Substitutions in a minibinder designed against a Streptomyces acetyltransferase

The target is a Streptomyces protein of the GNAT acetyltransferase family, or possibly one domain of it. Its binding site combines nonpolar helical residues with neighboring strands and loops rich in charged side chains.

Target sequence: MTPVLHTERLTFRPYRPEDEDVFVALLRDEEVCRWMGQERVPEADLRTLFRAILTDVYPQHRFDVWGLWREEVYVGHAEVKKTGNADGHELITALAPQYWGRGLGTEVVRGLLRHAADNLGRKEAYGMVGADNTASLAMCRRLGFRHVRDVVGDDGTVTRLVVIPTTDPD

Starting 80-residue binder: MRFFRLRNMSKERFFRRVEEFFEEYPNEEAKEVVENIDFEEIKDMSLSELVDFFREKFKDLPPEVVAALLRFLYYLAFNP

Predicted complex (target, then binder):
Amino acid sequence: MTPVLHTERLTFRPYRPEDEDVFVALLRDEEVCRWMGQERVPEADLRTLFRAILTDVYPQHRFDVWGLWREEVYVGHAEVKKTGNADGHELITALAPQYWGRGLGTEVVRGLLRHAADNLGRKEAYGMVGADNTASLAMCRRLGFRHVRDVVGDDGTVTRLVVIPTTDPD
Amino acid sequence: MRFFRLRNMSKERFFRRVEEFFEEYPNEEAKEVVENIDFEEIKDMSLSELVDFFREKFKDLPPEVVAALLRFLYYLAFNP
């Protein structure tokens, strides 16, 4: 069961049915899509995915996925799930653009690392970052992520597989 | 999140995902159905179109087989 998590400013809460519209709005936002390195998908697809989170992901415990809340205000999306690109778990984050530049991305990643360590028993976690996403790569370097290799998608896009310890190094 | 884009997925990658999913979540009847699907027929469908297509095309199969087929589509969506 995906647990509720807390950081200094955020609550990571499993989605509820009433969160569908804010989820769709976030992931249809052009700047968010650009940050994530993907084309904007049809609205109907996002609604199908959201409903699958409620009807399949949570009941089957397939992976952890949250809405990110600053009190009652939706600020973003987060996931921790197994990745086909490494023997381990990938961290995925997206924040609404009005919340960028406030250290919240770093705060989310640290919260996900704590969860991976404490609740999933993982010593490392991975990220996949578009090779041209300079801001995200810089954040990853500041957090201590290390480059593992490049991954080339079917459409020729290049993403960087990066890795970080989930806890302070010994 | 990297979202499902079937039209950006090779036929080889699609069938690799079939093997991955059904190895972890066995259902022989559902696997056989997807293995025999015409990839060219579905390759340009969006996720929601594919869900609707599977529900209609396979509505006469046992409900647990249809559920497994839909779970495979969601797996693709969350593991592009």
């Amino acid at each position: 069961m995906t647990p509720v998590l807390h950081t200094e400013r955020l609550t990571f809460r499993p989605y509820r049915p009433e969160d569908e519209d804010v989820f769709v709005a976030l992931l249809r936002d052009e700047e968010v899509c650009r940050w994530m390195g993907q084309e904007r998908v049809p609205e109907a697809d996002l609604r199908t995915l959201f409903r699958a989170i409620l009807t399949d992901v949570y009941p089957q415990h397939r992976f952890d996925v949250w809405g990110l809340w600053r009190e009652e205000v939706y600020v973003g999306h987060a996931e921790v799930k197994k990745t086909g690109n490494a023997d381990g778990h990938e961290l995925i984050t997206a924040l609404a653009p009005q919340y960028w530049g406030r250290g919240l991305g770093t705060e989310v990643v640290r919260g996900l690392l704590r969860h991976a360590a404490d609740n999933l028993g993982r010593k490392e976690a991975y990220g996949m970052v578009g090779a041209d996403n300079t801001a995200s790569l810089a954040m990853c370097r500041r957090l201590g992520f290390r480059h593992v290799r490049d991954v080339v998608g079917d459409d020729g896009t290049v993403t960087r597989l990066v890795v970080i310890p989930t806890t302070d190094p010994d | 999140m990297r979202f499902f884009r079937l039209r950006n997925m090779s036929k080889e990658r699609f069938f690799r995902r079939v093997e991955e999913f059904f190895e972890e979540y066995p259902n022989e009847e559902a696997k056989e159905v997807v293995e025999n699907i015409d990839f060219e027929e579905i390759k340009d469908m969006s996720l929601s179109e594919l869900v609707d297509f599977f529900r209609e095309k396979f509505k006469d199969l046992p409900p647990e087989v249809v559920a497994a087929l839909l779970r495979f589509l969601y797996y693709l969506a969350f593991n592009p």

All structures and binding changes here are computational predictions, not observations. Each mutant is made from, and compared with, the best binder so far, called the working design. Substitutions always refer to the binder.

Against the starting design, Arg2Ala/Met9His/Leu47Tyr ranks far lower for predicted binding and has no reliable pose. Binder Arg2 and Met9 only graze the target, whereas Leu47, in helix 4, sits against target Asp45, Thr48 and Leu49. A bulky ring may not fit there.

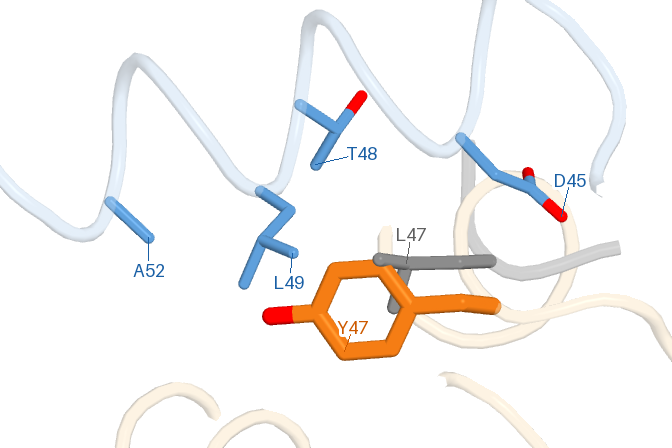
Leu47Tyr near target Asp45, Thr48 and Leu49, with the old side chain gray, the new one orange and target residues blue. These views use one predicted model apiece and draw its polar contacts as dashes; the text follows the consensus of the predictions, so the two can differ.

Modeling suggests that, upon Arg2Ile/Tyr75Arg/Ala77Trp, the binder loses much of its affinity. No dependable complex emerges. Binder Tyr75 has no steady contact to lose, but Ala77, in helix 5, rests on target Leu49, where tryptophan could be too large.

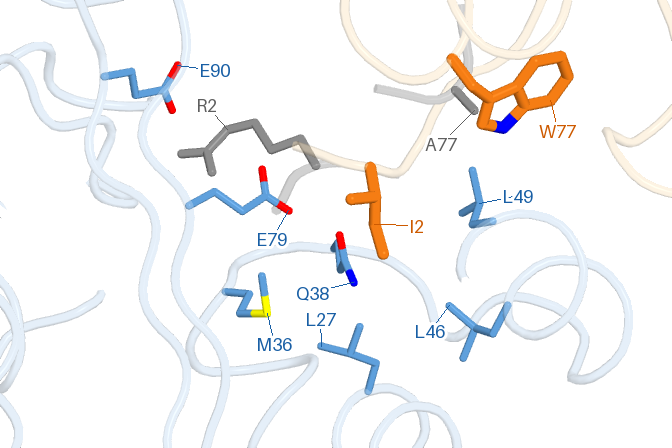
Arg2Ile and Ala77Trp with target Leu27, Met36, Gln38 and Leu49.

With Arg13Glu/Phe21Val/Tyr74Lys, predicted affinity falls sharply, and the pose is uncertain. The binder's salt bridge from Arg13 to target Asp154 would become a pairing of like charges, and its Tyr74 ring is removed from target Ala52 and Asp56. Either could contribute.

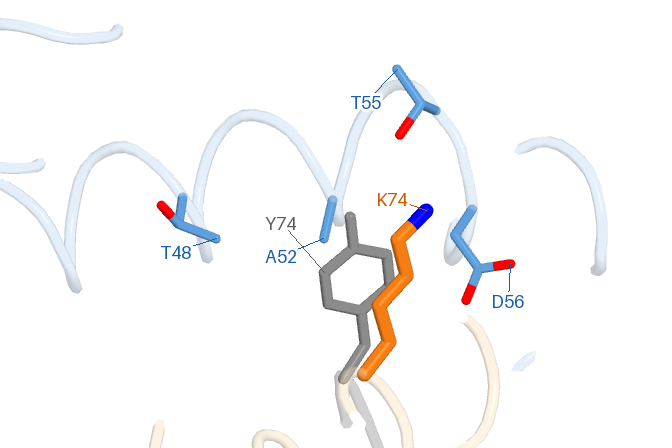
Tyr74Lys beside target Ala52 and Asp56.

Ser10Arg/Arg13His/Phe21Glu ranks about level with the working design for predicted binding. Binder positions 10 and 13 give up their bonds to target Asp154, and Arg71 its bridge to target Asp56. New salt bridges, from Glu21 to target Arg62 and from Arg2 to target Glu90, may compensate. The mutant is not kept.

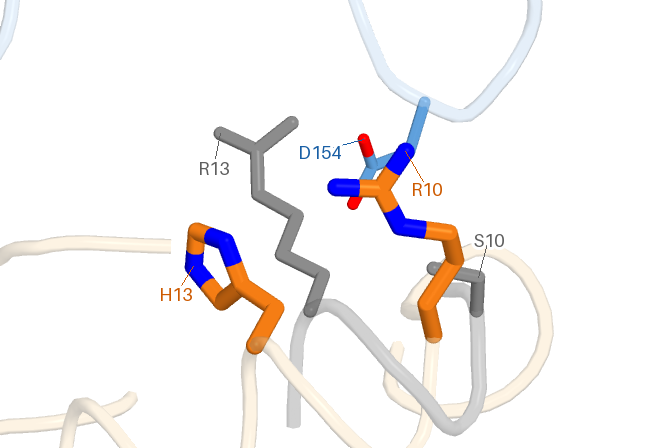
Ser10Arg and Arg13His near target Asp154.

Upon Met1Tyr/Arg5Leu/Ala77Leu, the modeled binder loses affinity heavily and cannot be placed with confidence. Its flexible Met1 originally lies against target Met36, His77, Glu79 and Ile92, and its Arg5 pairs with target Glu39. Rigid bulk at the terminus, or renewed crowding at position 77, may be responsible.

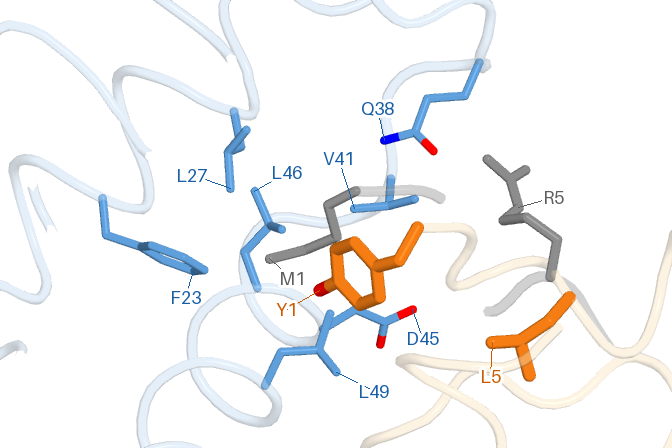
Met1Tyr and Arg5Leu, laid onto the earlier pose, near target Phe23, Leu27, Gln38 and Val41.

With Phe3Val/Asn8Lys/Ser46Gly, predicted affinity rises. In the binder's N-terminal loop, Val3 keeps the backbone hydrogen bond to target Gln38 but packs against Val41 in place of Leu27, Leu46 and Leu49. Binder Lys8 forms salt bridges with target Glu39 and Asp155, where asparagine only brushed Asp154. This charge pairing plausibly offsets the hydrogen bonds to target Asp45 lost by binder positions 46 and 48. The mutant becomes the working design.

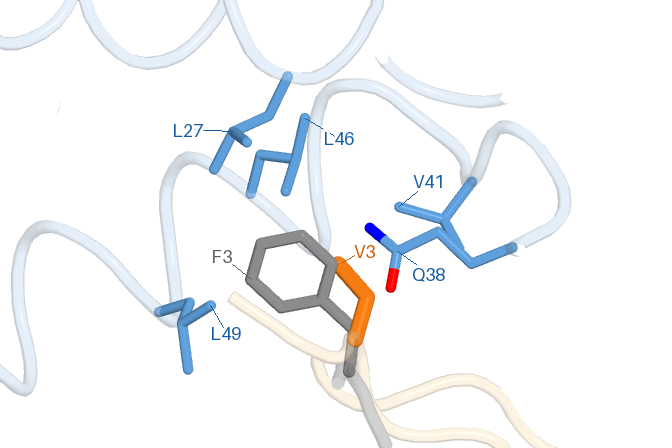
Phe3Val among target Leu27, Gln38, Val41, Leu46 and Leu49.

Phe21Met/Ser48Leu/Phe78His ranks far below it in predicted binding, without a trustworthy pose. Binder Phe78, in helix 5, covers target Leu49, Ala52, Ile53, Val57 and Phe63, a nonpolar patch that polar histidine probably suits poorly. Leucine may also crowd the spot where binder Ser48 meets target Ala44 and Asp45.

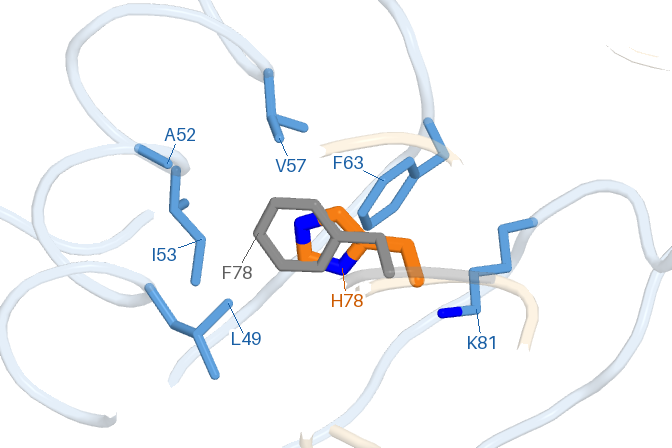
Phe78His against target Leu49, Ile53, Val57 and Phe63.

Modeling indicates that Arg2Phe/Lys8Arg/Arg71Ile costs the binder affinity. Its Arg8 preserves the lysine's salt bridges, but Phe2 abandons target Glu90 for Leu49, and Ile71 can touch target Asp56 without pairing with its charge. The pose shifts, and binder Val3 loses its backbone bond to target Gln38. These polar losses may outweigh the added packing.

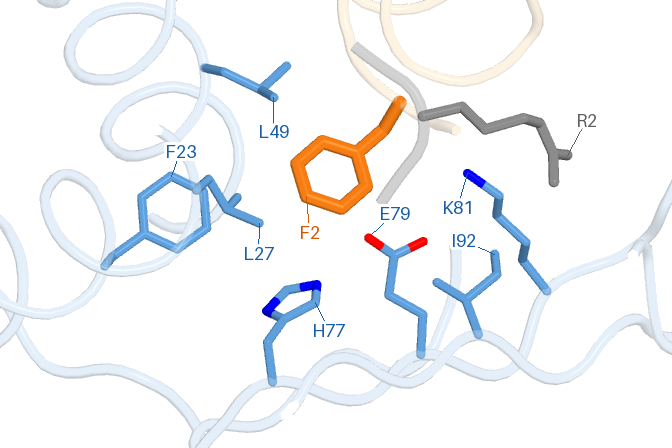
Arg2Phe near target Leu27, Leu49 and Glu79.

With Met1Phe/Arg71Lys/Phe78Ile, predicted affinity drops steeply. The pose shifts, and binder Phe1 bonds through its backbone to target Glu79 instead of Gln38. Lys71 scarcely reaches target Asp56, while Ile78 retains target Val57 and Phe63 but leaves Leu49, Ala52 and Ile53, suggesting that it is too small for the patch.

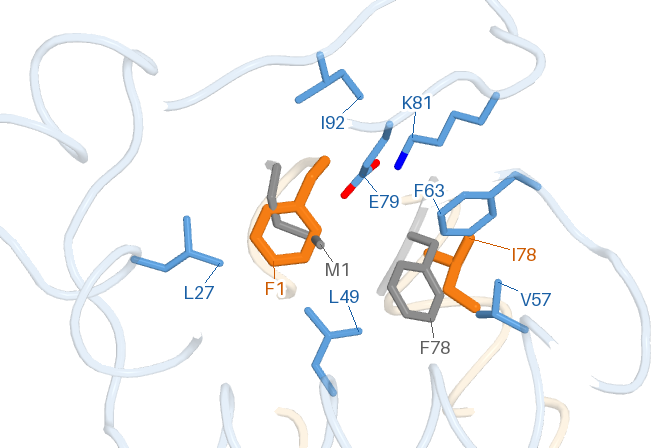
Met1Phe and Phe78Ile with target Leu27, Leu49, Val57, Phe63 and Glu79.

Arg5Phe/Lys31Tyr/Arg71Ser ranks above the working design for predicted binding. Binder Arg71 pairs with target Asp56 but also lies near the positive Arg62; neutral Ser71 hydrogen-bonds to both, which may relieve repulsion. Binder Phe5 replaces a salt bridge to target Glu39 with packing, Phe21 settles on target Arg62, and Tyr31 makes no lasting contact. All three substitutions are carried forward.

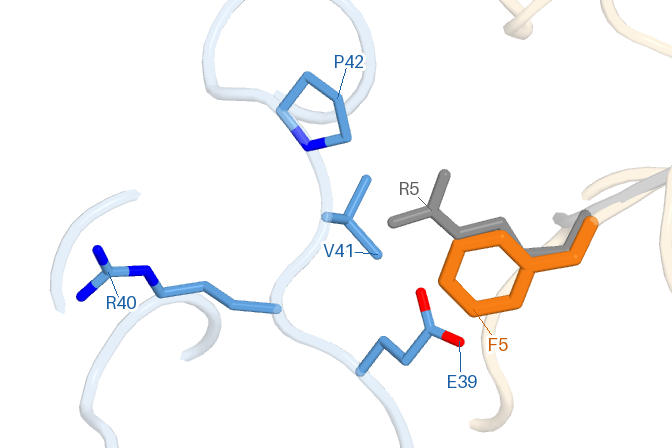
Arg5Phe beside target Glu39, Arg40 and Val41.

Upon Arg2Trp/Val3Phe/Leu47Met, the binder roughly retains its modeled affinity. Its Trp2 exchanges the salt bridge to target Glu90 for packing on Leu27 and Met36, and Phe3 reaches target Phe23, Leu27, Leu46 and Leu49. Met47 holds target Asp45 and Leu49 but not Thr48. Gains and losses appear to balance, and the working design stands.

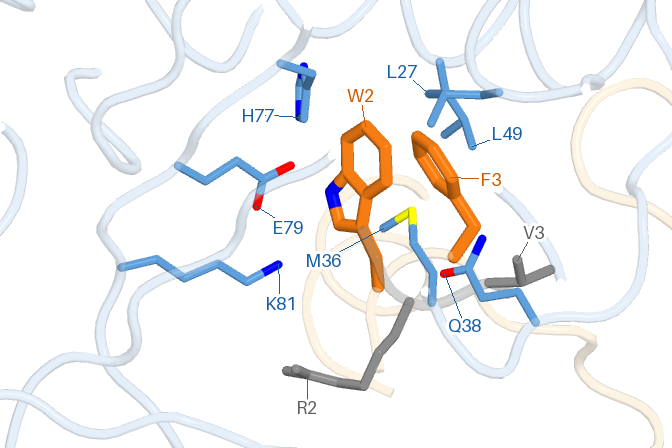
Val3Phe and Arg2Trp near target Leu27, Met36, Gln38 and Leu49.

With Arg2Lys/Tyr25Gln/Tyr74Glu, predicted affinity falls a long way. Binder Glu74 brings a negative charge next to target Asp56, a likely source of repulsion. Lys2 fails to keep the bridge to target Glu90, and Gln25 hardly touches target Arg62, on which tyrosine packed. Binder Phe21 and Ser71 also lose their hold on this region.

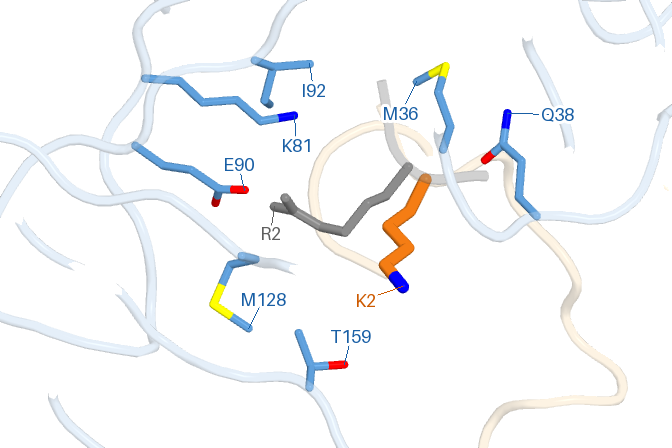
Arg2Lys with target Gln38, Glu90, Met128 and Thr159.

Glu24Lys/Leu47Ser/Ser71Lys ranks far lower for predicted binding and yields no credible pose. Binder Glu24 pairs with target Lys82, so the substitutions would put positive charges near both that lysine and target Arg62. Serine also removes most of the side chain with which binder Leu47 covers target Thr48 and Leu49.

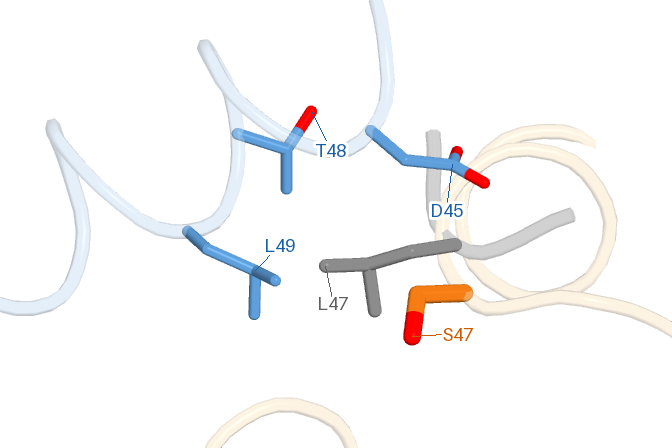
Leu47Ser beside target Asp45, Thr48 and Leu49.

Modeling suggests that Phe5Leu/Lys8Arg/Glu49Lys leaves affinity about unchanged. Binder Leu5 has less contact with target Glu39 than phenylalanine does, while Arg8 bridges both Glu39 and Asp155. Binder position 49 only skims target Asp45 with either charge. The mutant is set aside.

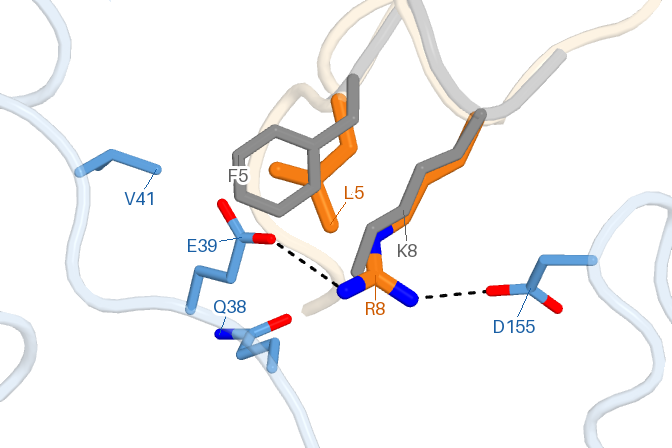
Lys8Arg and Phe5Leu near target Glu39, Val41 and Asp155.

With Val33Ile/Phe78Tyr/Asn79Gly, predicted affinity increases. Binder Tyr78 keeps the ring on target Leu49, Val57 and Phe63 and the backbone bond to Lys81, though it leaves Ile53. Ile33 and Gly79 make little or no contact, so the local changes do not readily explain the gain. It may arise at the N-terminus, where binder Met1 gains contacts with target Gln38 and Glu79, and Val3 with target Leu49. This becomes the working design.

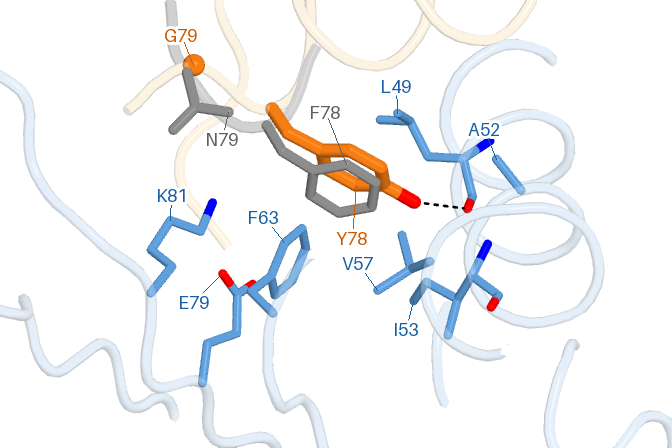
Phe78Tyr and Asn79Gly with target Leu49, Val57, Phe63 and Lys81.

Val3Ser/Gly46Lys/Tyr78Ile ranks far lower for predicted binding and adopts a different pose. Binder Ser3 loses target Gln38, Val41 and Leu49, Lys46 finds no steady partner, and Ile78 keeps only the backbone bond to target Lys81. Weakening two nonpolar anchors together probably lets the binder move.

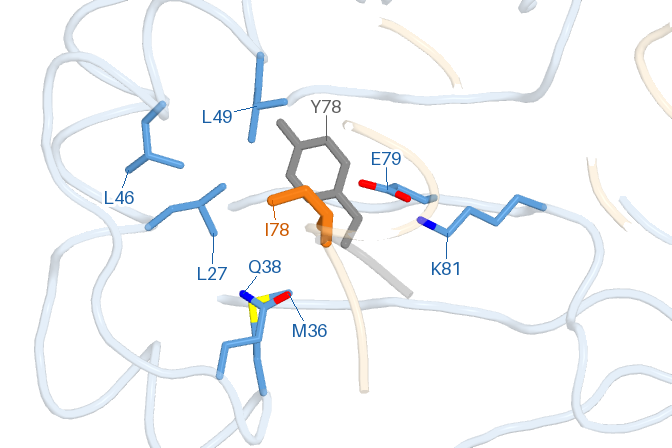
Tyr78Ile, with the old binder laid onto the new pose, near target Leu49, Glu79 and Lys81.

Upon Arg13Ala/Ser71Tyr/Gly79Tyr, the modeled binder loses affinity. Its Ala13 touches target Asp154 without a salt bridge, and Tyr71 engages target Arg62 but no longer Asp56. The bridge from binder Arg2 to target Glu90 also disappears. New packing of Tyr79 on target Lys81 seems insufficient to compensate.

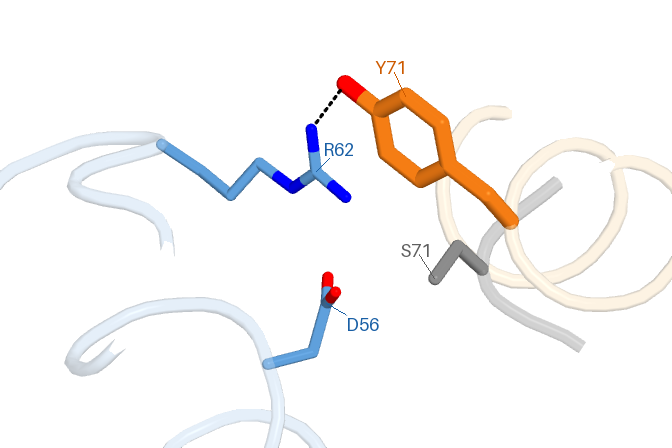
Ser71Tyr beside target Asp56 and Arg62.

The best design overall is therefore Phe3Val/Arg5Phe/Asn8Lys/Lys31Tyr/Val33Ile/Ser46Gly/Arg71Ser/Phe78Tyr/Asn79Gly. It has a confidently modeled interface and ranks far above the start for predicted binding.

Final sequence: MRVFFLRKMSKERFFRRVEEFFEEYPNEEAYEIVENIDFEEIKDMGLSELVDFFREKFKDLPPEVVAALLSFLYYLAYGP

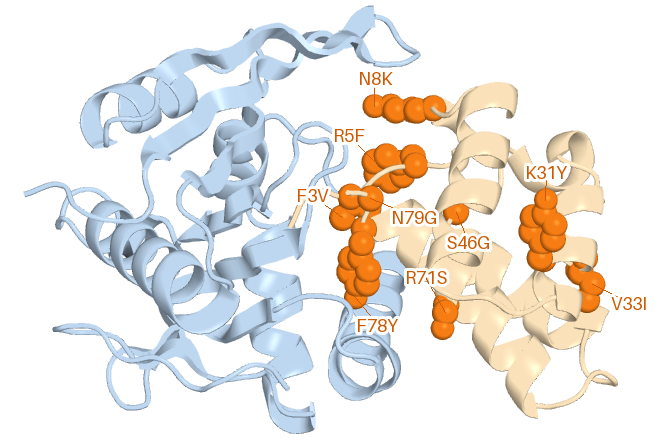
The final complex, with the target pale blue, the binder pale orange and side chains that differ from the start as orange spheres.

Because substitutions were always made in groups, individual preferences remain inferences. The predictions favor a binder that surrounds target Leu49 with nonpolar side chains: methionine at position 1, valine or phenylalanine at 3, leucine or methionine at 47, a small alanine at 77, and phenylalanine or tyrosine at 78, which also covers target Val57 and Phe63. Backbone hydrogen bonds to target Gln38, Asp45 and Lys81 accompany this packing.

At the edges, they favor lysine or arginine at binder position 8 for target Glu39, tyrosine at 74 against target Ala52 and Asp56, and a small neutral hydrogen-bonding residue at 71, between target Asp56 and Arg62. Arginines at 2 and 13 pair with target Glu90 and Asp154 but can be replaced when other contacts compensate. The predictions argue against aromatic rings at 1, bulk at 77, tyrosine or serine at 47, loss of the six-membered ring at 78, lysine at 71 and either charge at 74.